Engineer: How can a small binder grip a helical surface that mixes greasy side chains with charged ones? The target is a SigE family RNA polymerase sigma factor from Nocardioides.

Target: MARDDAEYVEFVEAVQDRLRRTAYLMTGDWTLAADLTQEALIKVYVAWPKLERKGGLASYARRTVVSAAIDHHRKRARRPEVLVYHHTDHAVGEGDGAGDRADRALVVQALRKVPERQRACIVLRYFEDLSVAETASILKCSEGNVKSQTSHGIAALKRELAALGMPSLTLPMGA

Starting binder, 64 residues: MTKEEKKALILRAMLIRMKRFGSTNYNGYRYTKAFVEEQVKRLAKKYFDKEEYEEVMKEFEKAR

Here is the predicted structure of the unmutated complex.
Amino acid sequence: MARDDAEYVEFVEAVQDRLRRTAYLMTGDWTLAADLTQEALIKVYVAWPKLERKGGLASYARRTVVSAAIDHHRKRARRPEVLVYHHTDHAVGEGDGAGDRADRALVVQALRKVPERQRACIVLRYFEDLSVAETASILKCSEGNVKSQTSHGIAALKRELAALGMPSLTLPMGA
Amino acid sequence: MTKEEKKALILRAMLIRMKRFGSTNYNGYRYTKAFVEEQVKRLAKKYFDKEEYEEVMKEFEKAR
Repeated sequence: MARDDAEYVEFVEAVQDRLRRTAYLMTGDWTLAADLTQEALIKVYVAWPKLERKGGLASYARRTVVSAAIDHHRKRARRPEVLVYHHTDHAVGEGDGAGDRADRALVVQALRKVPERQRACIVLRYFEDLSVAETASILKCSEGNVKSQTSHGIAALKRELAALGMPSLTLPMGA
Repeated sequence: MTKEEKKALILRAMLIRMKRFGSTNYNGYRYTKAFVEEQVKRLAKKYFDKEEYEEVMKEFEKAR
């Protein structure tokens, strides 16, 4: 064997659930989020020698997932009925935290109705706790654009949450 | 990196994912090995053409 994979395995165990959550917040699709997460983790594996020297494995993986989610959305249109179909997906078994899961599902449903750029700003700024500058770098736009899109996105999200029966906004679903 | 080296790295990553992370819990959900297998198959289709995919999947099934 040419390389010890133990460090990579430890990294994946530490980050895969958070990466999957980020992809799900961006896309509203559990199957797609899992695919994007796997793609990002393979890219981390391939780039491991460079990343080991520099550090920033978690930041690289996050950027990779976010970029892949944006690129996927650009390549083809997604319909809401497709997302509803995937929401009833039988591949995910029963688990803990049903109340938190229900709230997260409503937040994601509302996020899907927010314009894509504004949604990305909300996810990066509030769910991933990235700075305005870091968000601008990932989205390849100005910091002013990030601030404006975030403000408009939050207003839109509040309206969508109210329509779904959550009149008060609860922004981060946790880290 | 050569095409063969990339193919070997991707196959290795697929095997690690399948062996180590099948049945991984996510936000109170439990993912089955069948579900993880589906994800890995979709990823392999993305990286490999039809002929290479069939070859890679044979190696994956032998090693998993």

Analyst: It must cover the greasy parts without stranding charges. Every structure and effect here comes from comparing computed predictions, not from measurement.

Engineer: The starting binder has no reliable pose, so no known contacts. Would you expect L9W, in its first helix, and the loop edit G28A to destabilise the complex?

Analyst: Yes, it is likely destabilised. There is still no dependable pose to explain why.

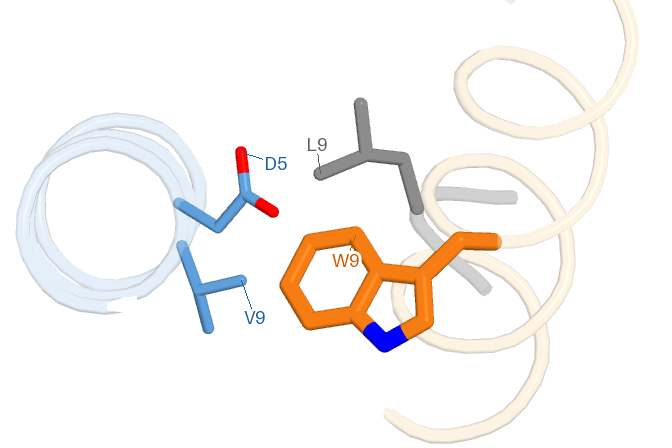
L9W near target D5 and V9, with old side chains gray, new ones orange and target residues blue. Here and below, any dashes link polar atoms that lie close in one sampled model; only those that persist from model to model count as bonds in the text.

Engineer: Might you tell me if L9F with neighbouring I10V makes the starting design a weaker binder?

Analyst: Yes, weaker in the prediction. Its placement remains uncertain too.

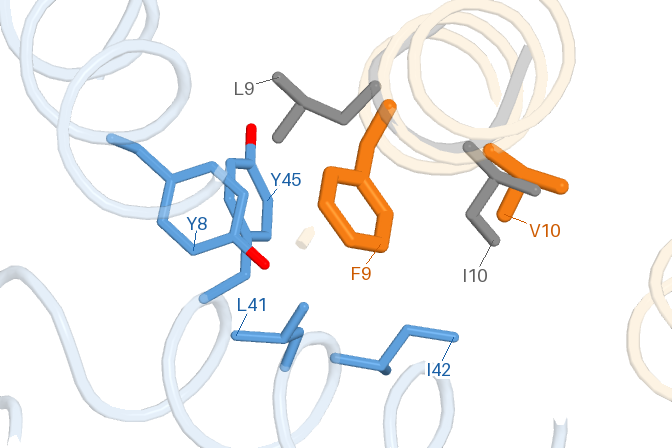
L9F and I10V near target Y8, L41, I42 and Y45.

Engineer: How do I16L and R17F in the first helix, with Q39N in the second, change affinity?

Analyst: They probably raise it greatly, and this becomes the current lead. A pose emerges: L16 rests on target D5, Y8 and Y45, F17 on Q38, L41 and I42, and N39 hydrogen-bonds to target D35. Phenylalanine plausibly suits that greasy patch better than arginine, though no edit is isolated.

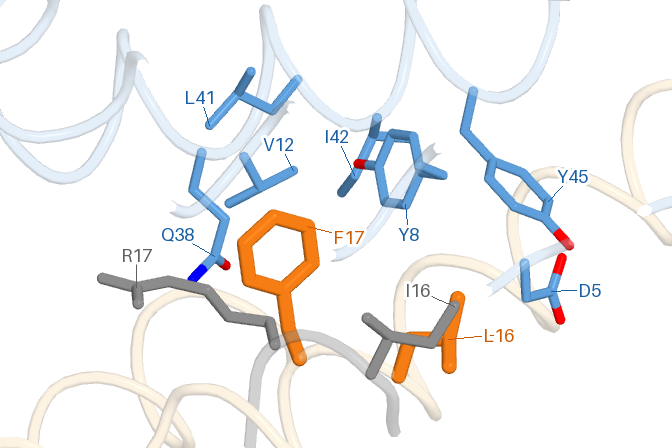
R17F and I16L with target D5, Y8, Q38, L41, I42 and Y45.

Engineer: Binder R20 grazes target V9, and loop residue R30 grazes target H86. Would R20T with R30K destabilise the complex?

Analyst: No, it is likely stabilised, and both edits stay. The new residues make only glancing contacts, but the binder shifts and L16 gains target V9. The benefit may lie in that reseating.

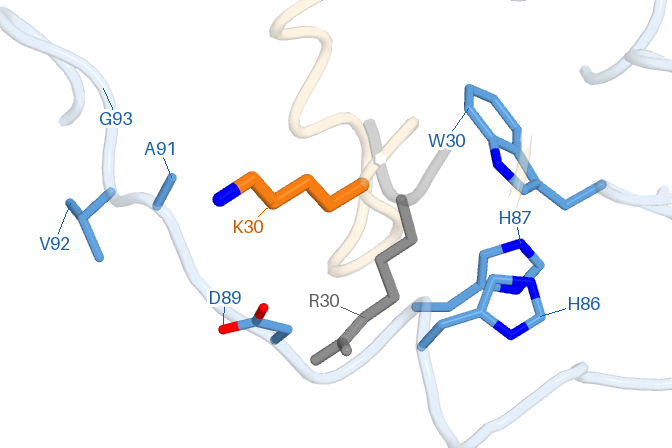
R30K near target H86, A91 and V92.

Engineer: Binder I10 sits against target I42, and second-helix F35 against W30, A34 and H87. Do I10V and F35Y make a weaker binder?

Analyst: Yes, a weaker one is predicted. V10 keeps target I42, while Y35 trades its old partners for target T31, with a hydrogen bond. That bond may not repay the lost packing.

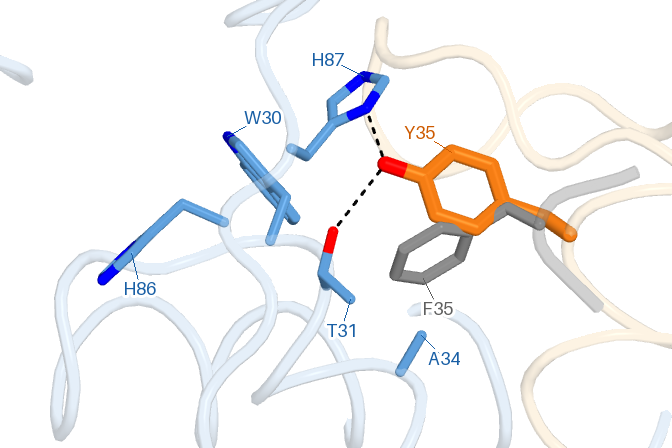
F35Y with target W30, T31, A34 and H87.

Engineer: Binder loop residue Y29 lies on target H87, and second-helix L43 on Q38 and E39. How do Y29W and L43W change affinity?

Analyst: They probably lower it sharply. No credible pose survives; perhaps the added bulk cannot fit.

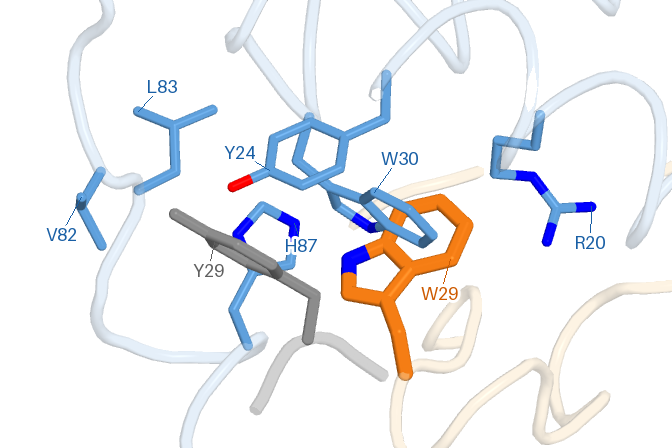
Y29W near target R20, W30 and H87.

Engineer: Binder L9 touches target R3, Y45 and V46, while T20 brushes V12 and Q16. Would you expect L9F with T20K to destabilise the complex?

Analyst: Yes, likely severely. The pose becomes unreliable. Either larger side chain could crowd the first helix's contact face.

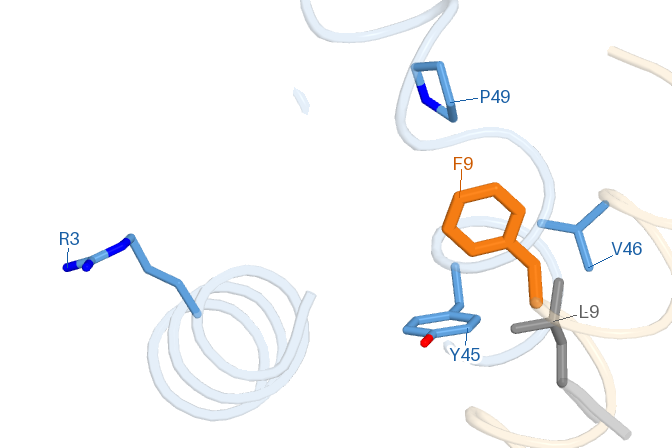
L9F with target R3, Y45 and V46.

Engineer: Binder loop residue N27 hydrogen-bonds to target Y24 and touches A105; second-helix V40 skims Q38. Do N27P and V40F weaken binding?

Analyst: Not weaker; predicted stronger, in fact, so this is the current lead. P27 hardly reaches target D17 and F40 has no lasting partner. The effect may be indirect: the pose moves, bringing binder F21 onto target V12 and E13, and binder Y31 into a hydrogen bond with Q16.

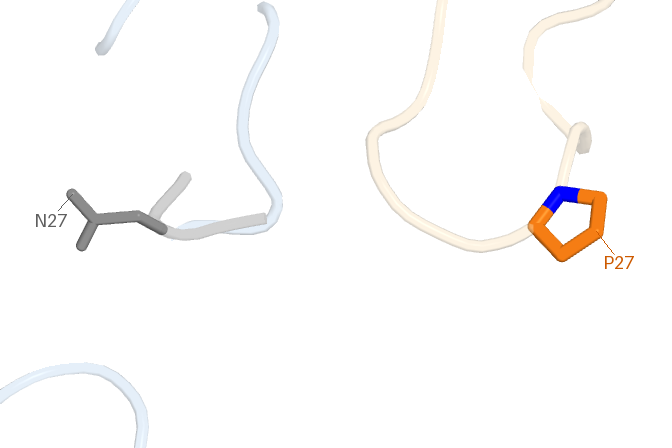
N27P, with no target residue close enough to draw.

Engineer: Binder I10 meets target I42, R12 pairs with D5 and leans on Y45, and P27 grazes D17. How do I10A, R12M and P27Y change affinity?

Analyst: They probably cut it steeply, leaving no trustworthy pose. Removing a salt bridge and shrinking a hydrophobic contact could both hurt, but the three edits cannot be separated.

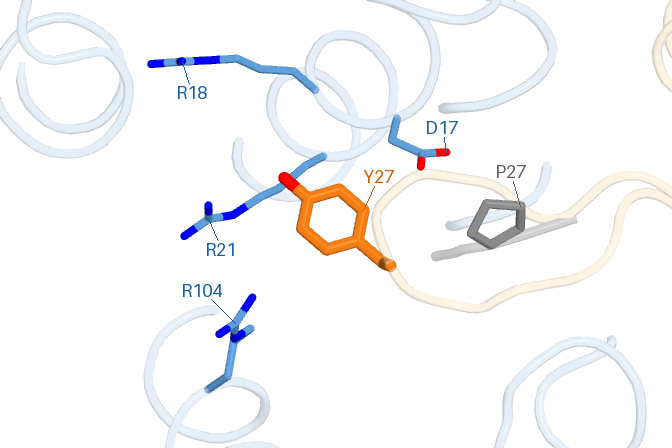
P27Y near target D17, R18, R21 and R104.

Engineer: Binder loop residue T32 has no regular partner, and N39 hydrogen-bonds to target D35. Would T32Q with N39R destabilise the complex?

Analyst: No, stability likely stays about the same, so the current lead stands. R39 forms a salt bridge with target D35, but binder L9, M14 and T20 each lose a contact, possibly cancelling the gain.

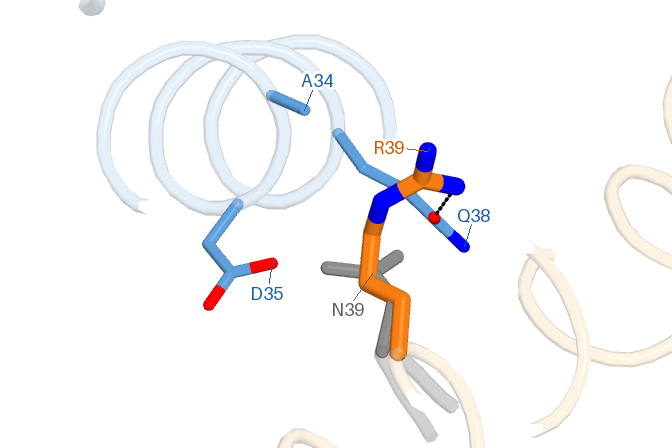
N39R with target A34, D35 and Q38.

Engineer: Binder Y29 now makes a backbone hydrogen bond with target R20 and touches W30; F35 covers T31 and A34. Do Y29W and F35Q make a weaker binder?

Analyst: Yes, weaker by prediction. W29 lies against target R20 and W30 without that bond, and Q35 only skims T31 and H86. As with tyrosine, a more polar residue at 35 seems to sacrifice useful packing.

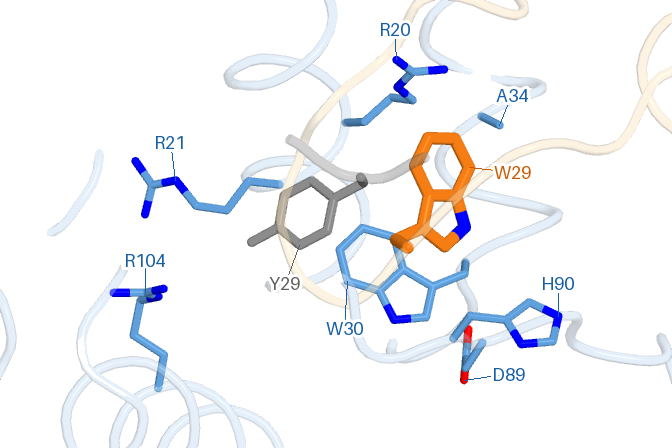
Y29W with target R20, R21 and W30.

Engineer: Binder L16 contacts target D5, Y8, V9 and Y45, and L43 contacts Q38 and E39. How do L16I and L43T change affinity?

Analyst: They probably raise it, and both carry forward. I16 gives up target Y45, which binder R12 now hydrogen-bonds in a shifted pose. T43 hydrogen-bonds to target Q38, so a small hydroxyl may suit this polar spot better than leucine.

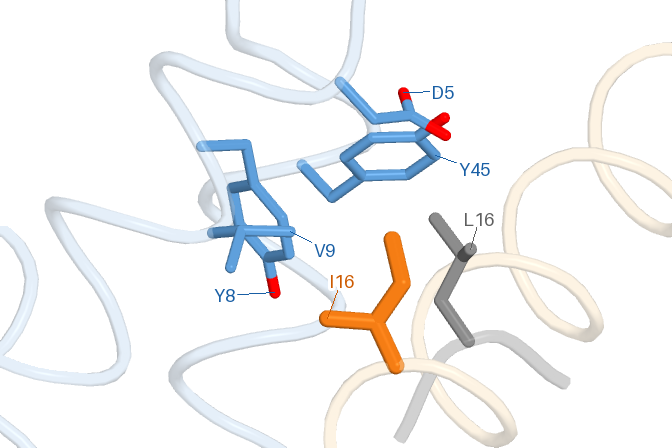
L16I with target D5, Y8, V9 and Y45.

Engineer: In this pose, neither Y29 nor T32 holds the target consistently. Would you expect Y29L with T32K to destabilise the complex?

Analyst: No, stability is likely about unchanged, and neither is kept. The pose moves, but both replacements stay unengaged, which may explain the tolerance.

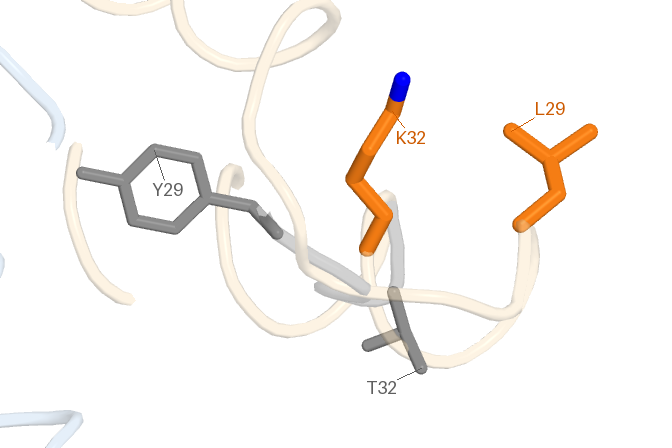
Y29L and T32K, with no target residue near enough to draw.

Engineer: Binder F21, in the first helix, lies on target R20 and A34; loop residue Y26 has no steady partner. Do F21L and Y26F weaken binding?

Analyst: Not weaker, just about equivalent in the model, so the current lead remains. L21 loses target A34 while F26 gains D17, R21 and W30, perhaps an even trade.

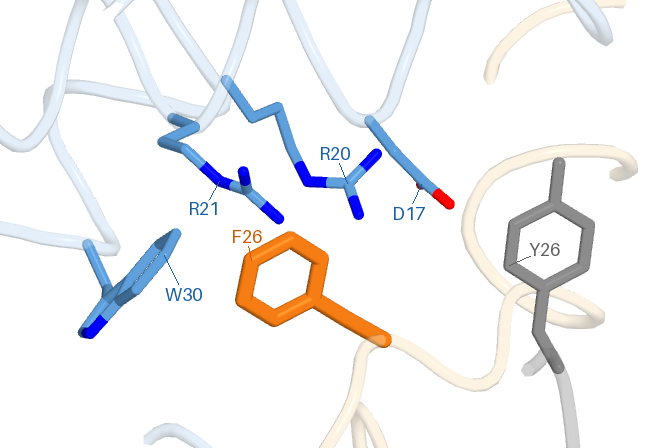
Y26F with target D17, R20, R21 and W30.

Engineer: Binder T32 is still free, and second-helix R42 forms a salt bridge with target D35. How do T32V and R42Q change affinity?

Analyst: They probably lower it greatly. Neither new residue engages the target, and the pose shifts. Since position 32 tolerated other replacements, the lost charge pair is the likelier cause.

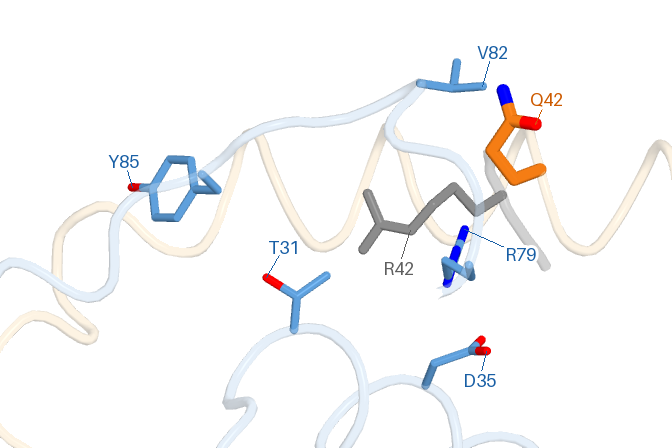
R42Q with target T31, D35 and R79.

Engineer: Binder A13, in the first helix, nestles against target I42 and Y45, and T43 bonds to Q38. Would A13S, T32S and T43Y destabilise the complex?

Analyst: Yes, likely by a lot. S13 keeps its neighbours, S32 bonds to the backbone of target L83, and Y43 bonds to D35 and E39. Yet the binder moves, and its M14, F17 and T20 lose contacts. Tyrosine's bulk, or serine's polarity in a greasy spot, may unseat the first helix.

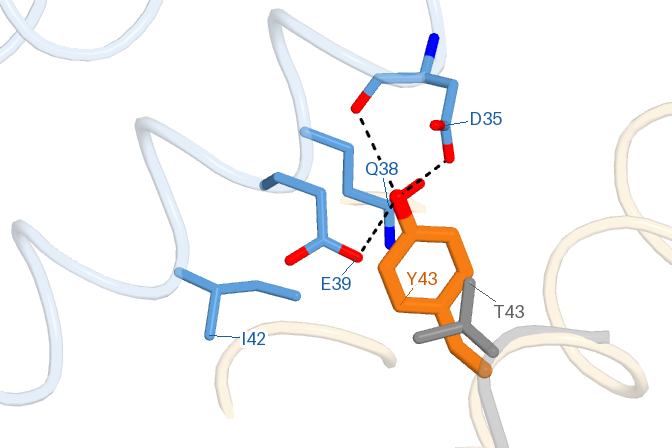
T43Y with target D35, Q38, E39 and I42.

Engineer: Binder L9 touches target Y45 and V46, P27 is free, and second-helix K46 pairs with target E39. Do L9M, P27H and K46D make a weaker binder?

Analyst: Yes, much weaker in the prediction. M9 keeps both partners and H27 brushes target H87, but D46 loses the salt bridge and merely grazes target R76. Repulsion from E39 is a plausible cause.

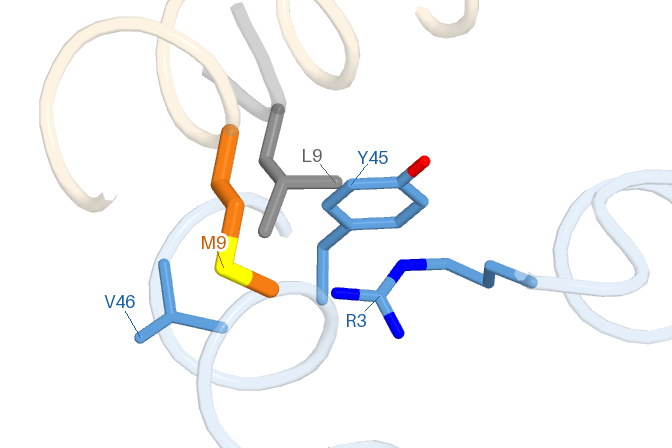
L9M with target R3, Y45 and V46.

Engineer: Binder K6, in the first helix, rests on target V46, and I16 on D5, Y8 and V9. How do K6D and I16L change affinity?

Analyst: They probably lower it. L16 regains target Y45, but D6 scarcely reaches V46 and binder L9 loses it. Aspartate may be too short to replace lysine's hydrocarbon stem, though I16L could contribute.

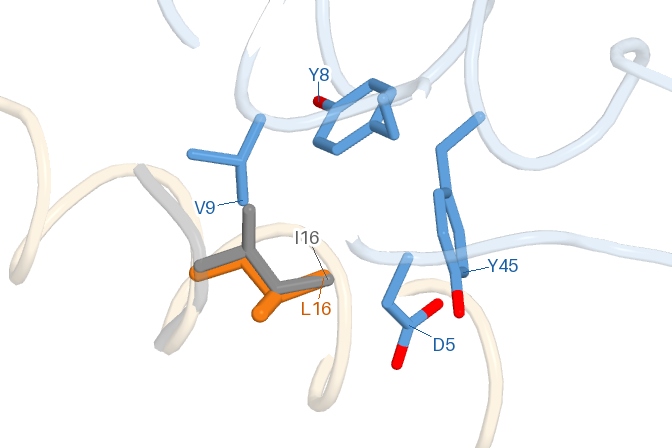
I16L with target D5, Y8, V9 and Y45.

Engineer: Which design is best overall?

Analyst: The one carrying R17F, R20T, N27P, R30K, Q39N, V40F and L43T, with position 16 back at isoleucine. It has a confident modelled interface and is predicted to bind far better than the start.

Final binder: MTKEEKKALILRAMLIFMKTFGSTNYPGYKYTKAFVEENFKRTAKKYFDKEEYEEVMKEFEKAR

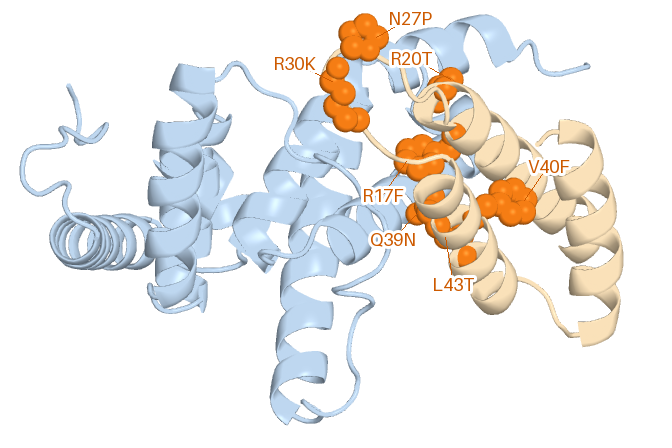
The final complex, with the target pale blue, the binder pale orange and changed side chains as orange spheres.

Engineer: What does this target want from a binder?

Analyst: The predictions favor a largely hydrophobic first helix: binder L9, I10, A13 and M14 over target I42, Y45 and V46, I16 against Y8 and V9, and F17 against L41. Binder F35 adds a nonpolar ring beside target T31 and A34. Positive binder residues meet the target's acids, R12 with D5, R42 with D35 and K46 with E39, while compact, polar N39 and T43 bond to target Q38.

The predictions argue against removing those charges, adding polarity at binder 13 or 35, or placing large aromatics at 9 or 43. Because the edits came in groups, each preference is an inference, but extra hydrogen bonds do not appear worth disturbing the packing.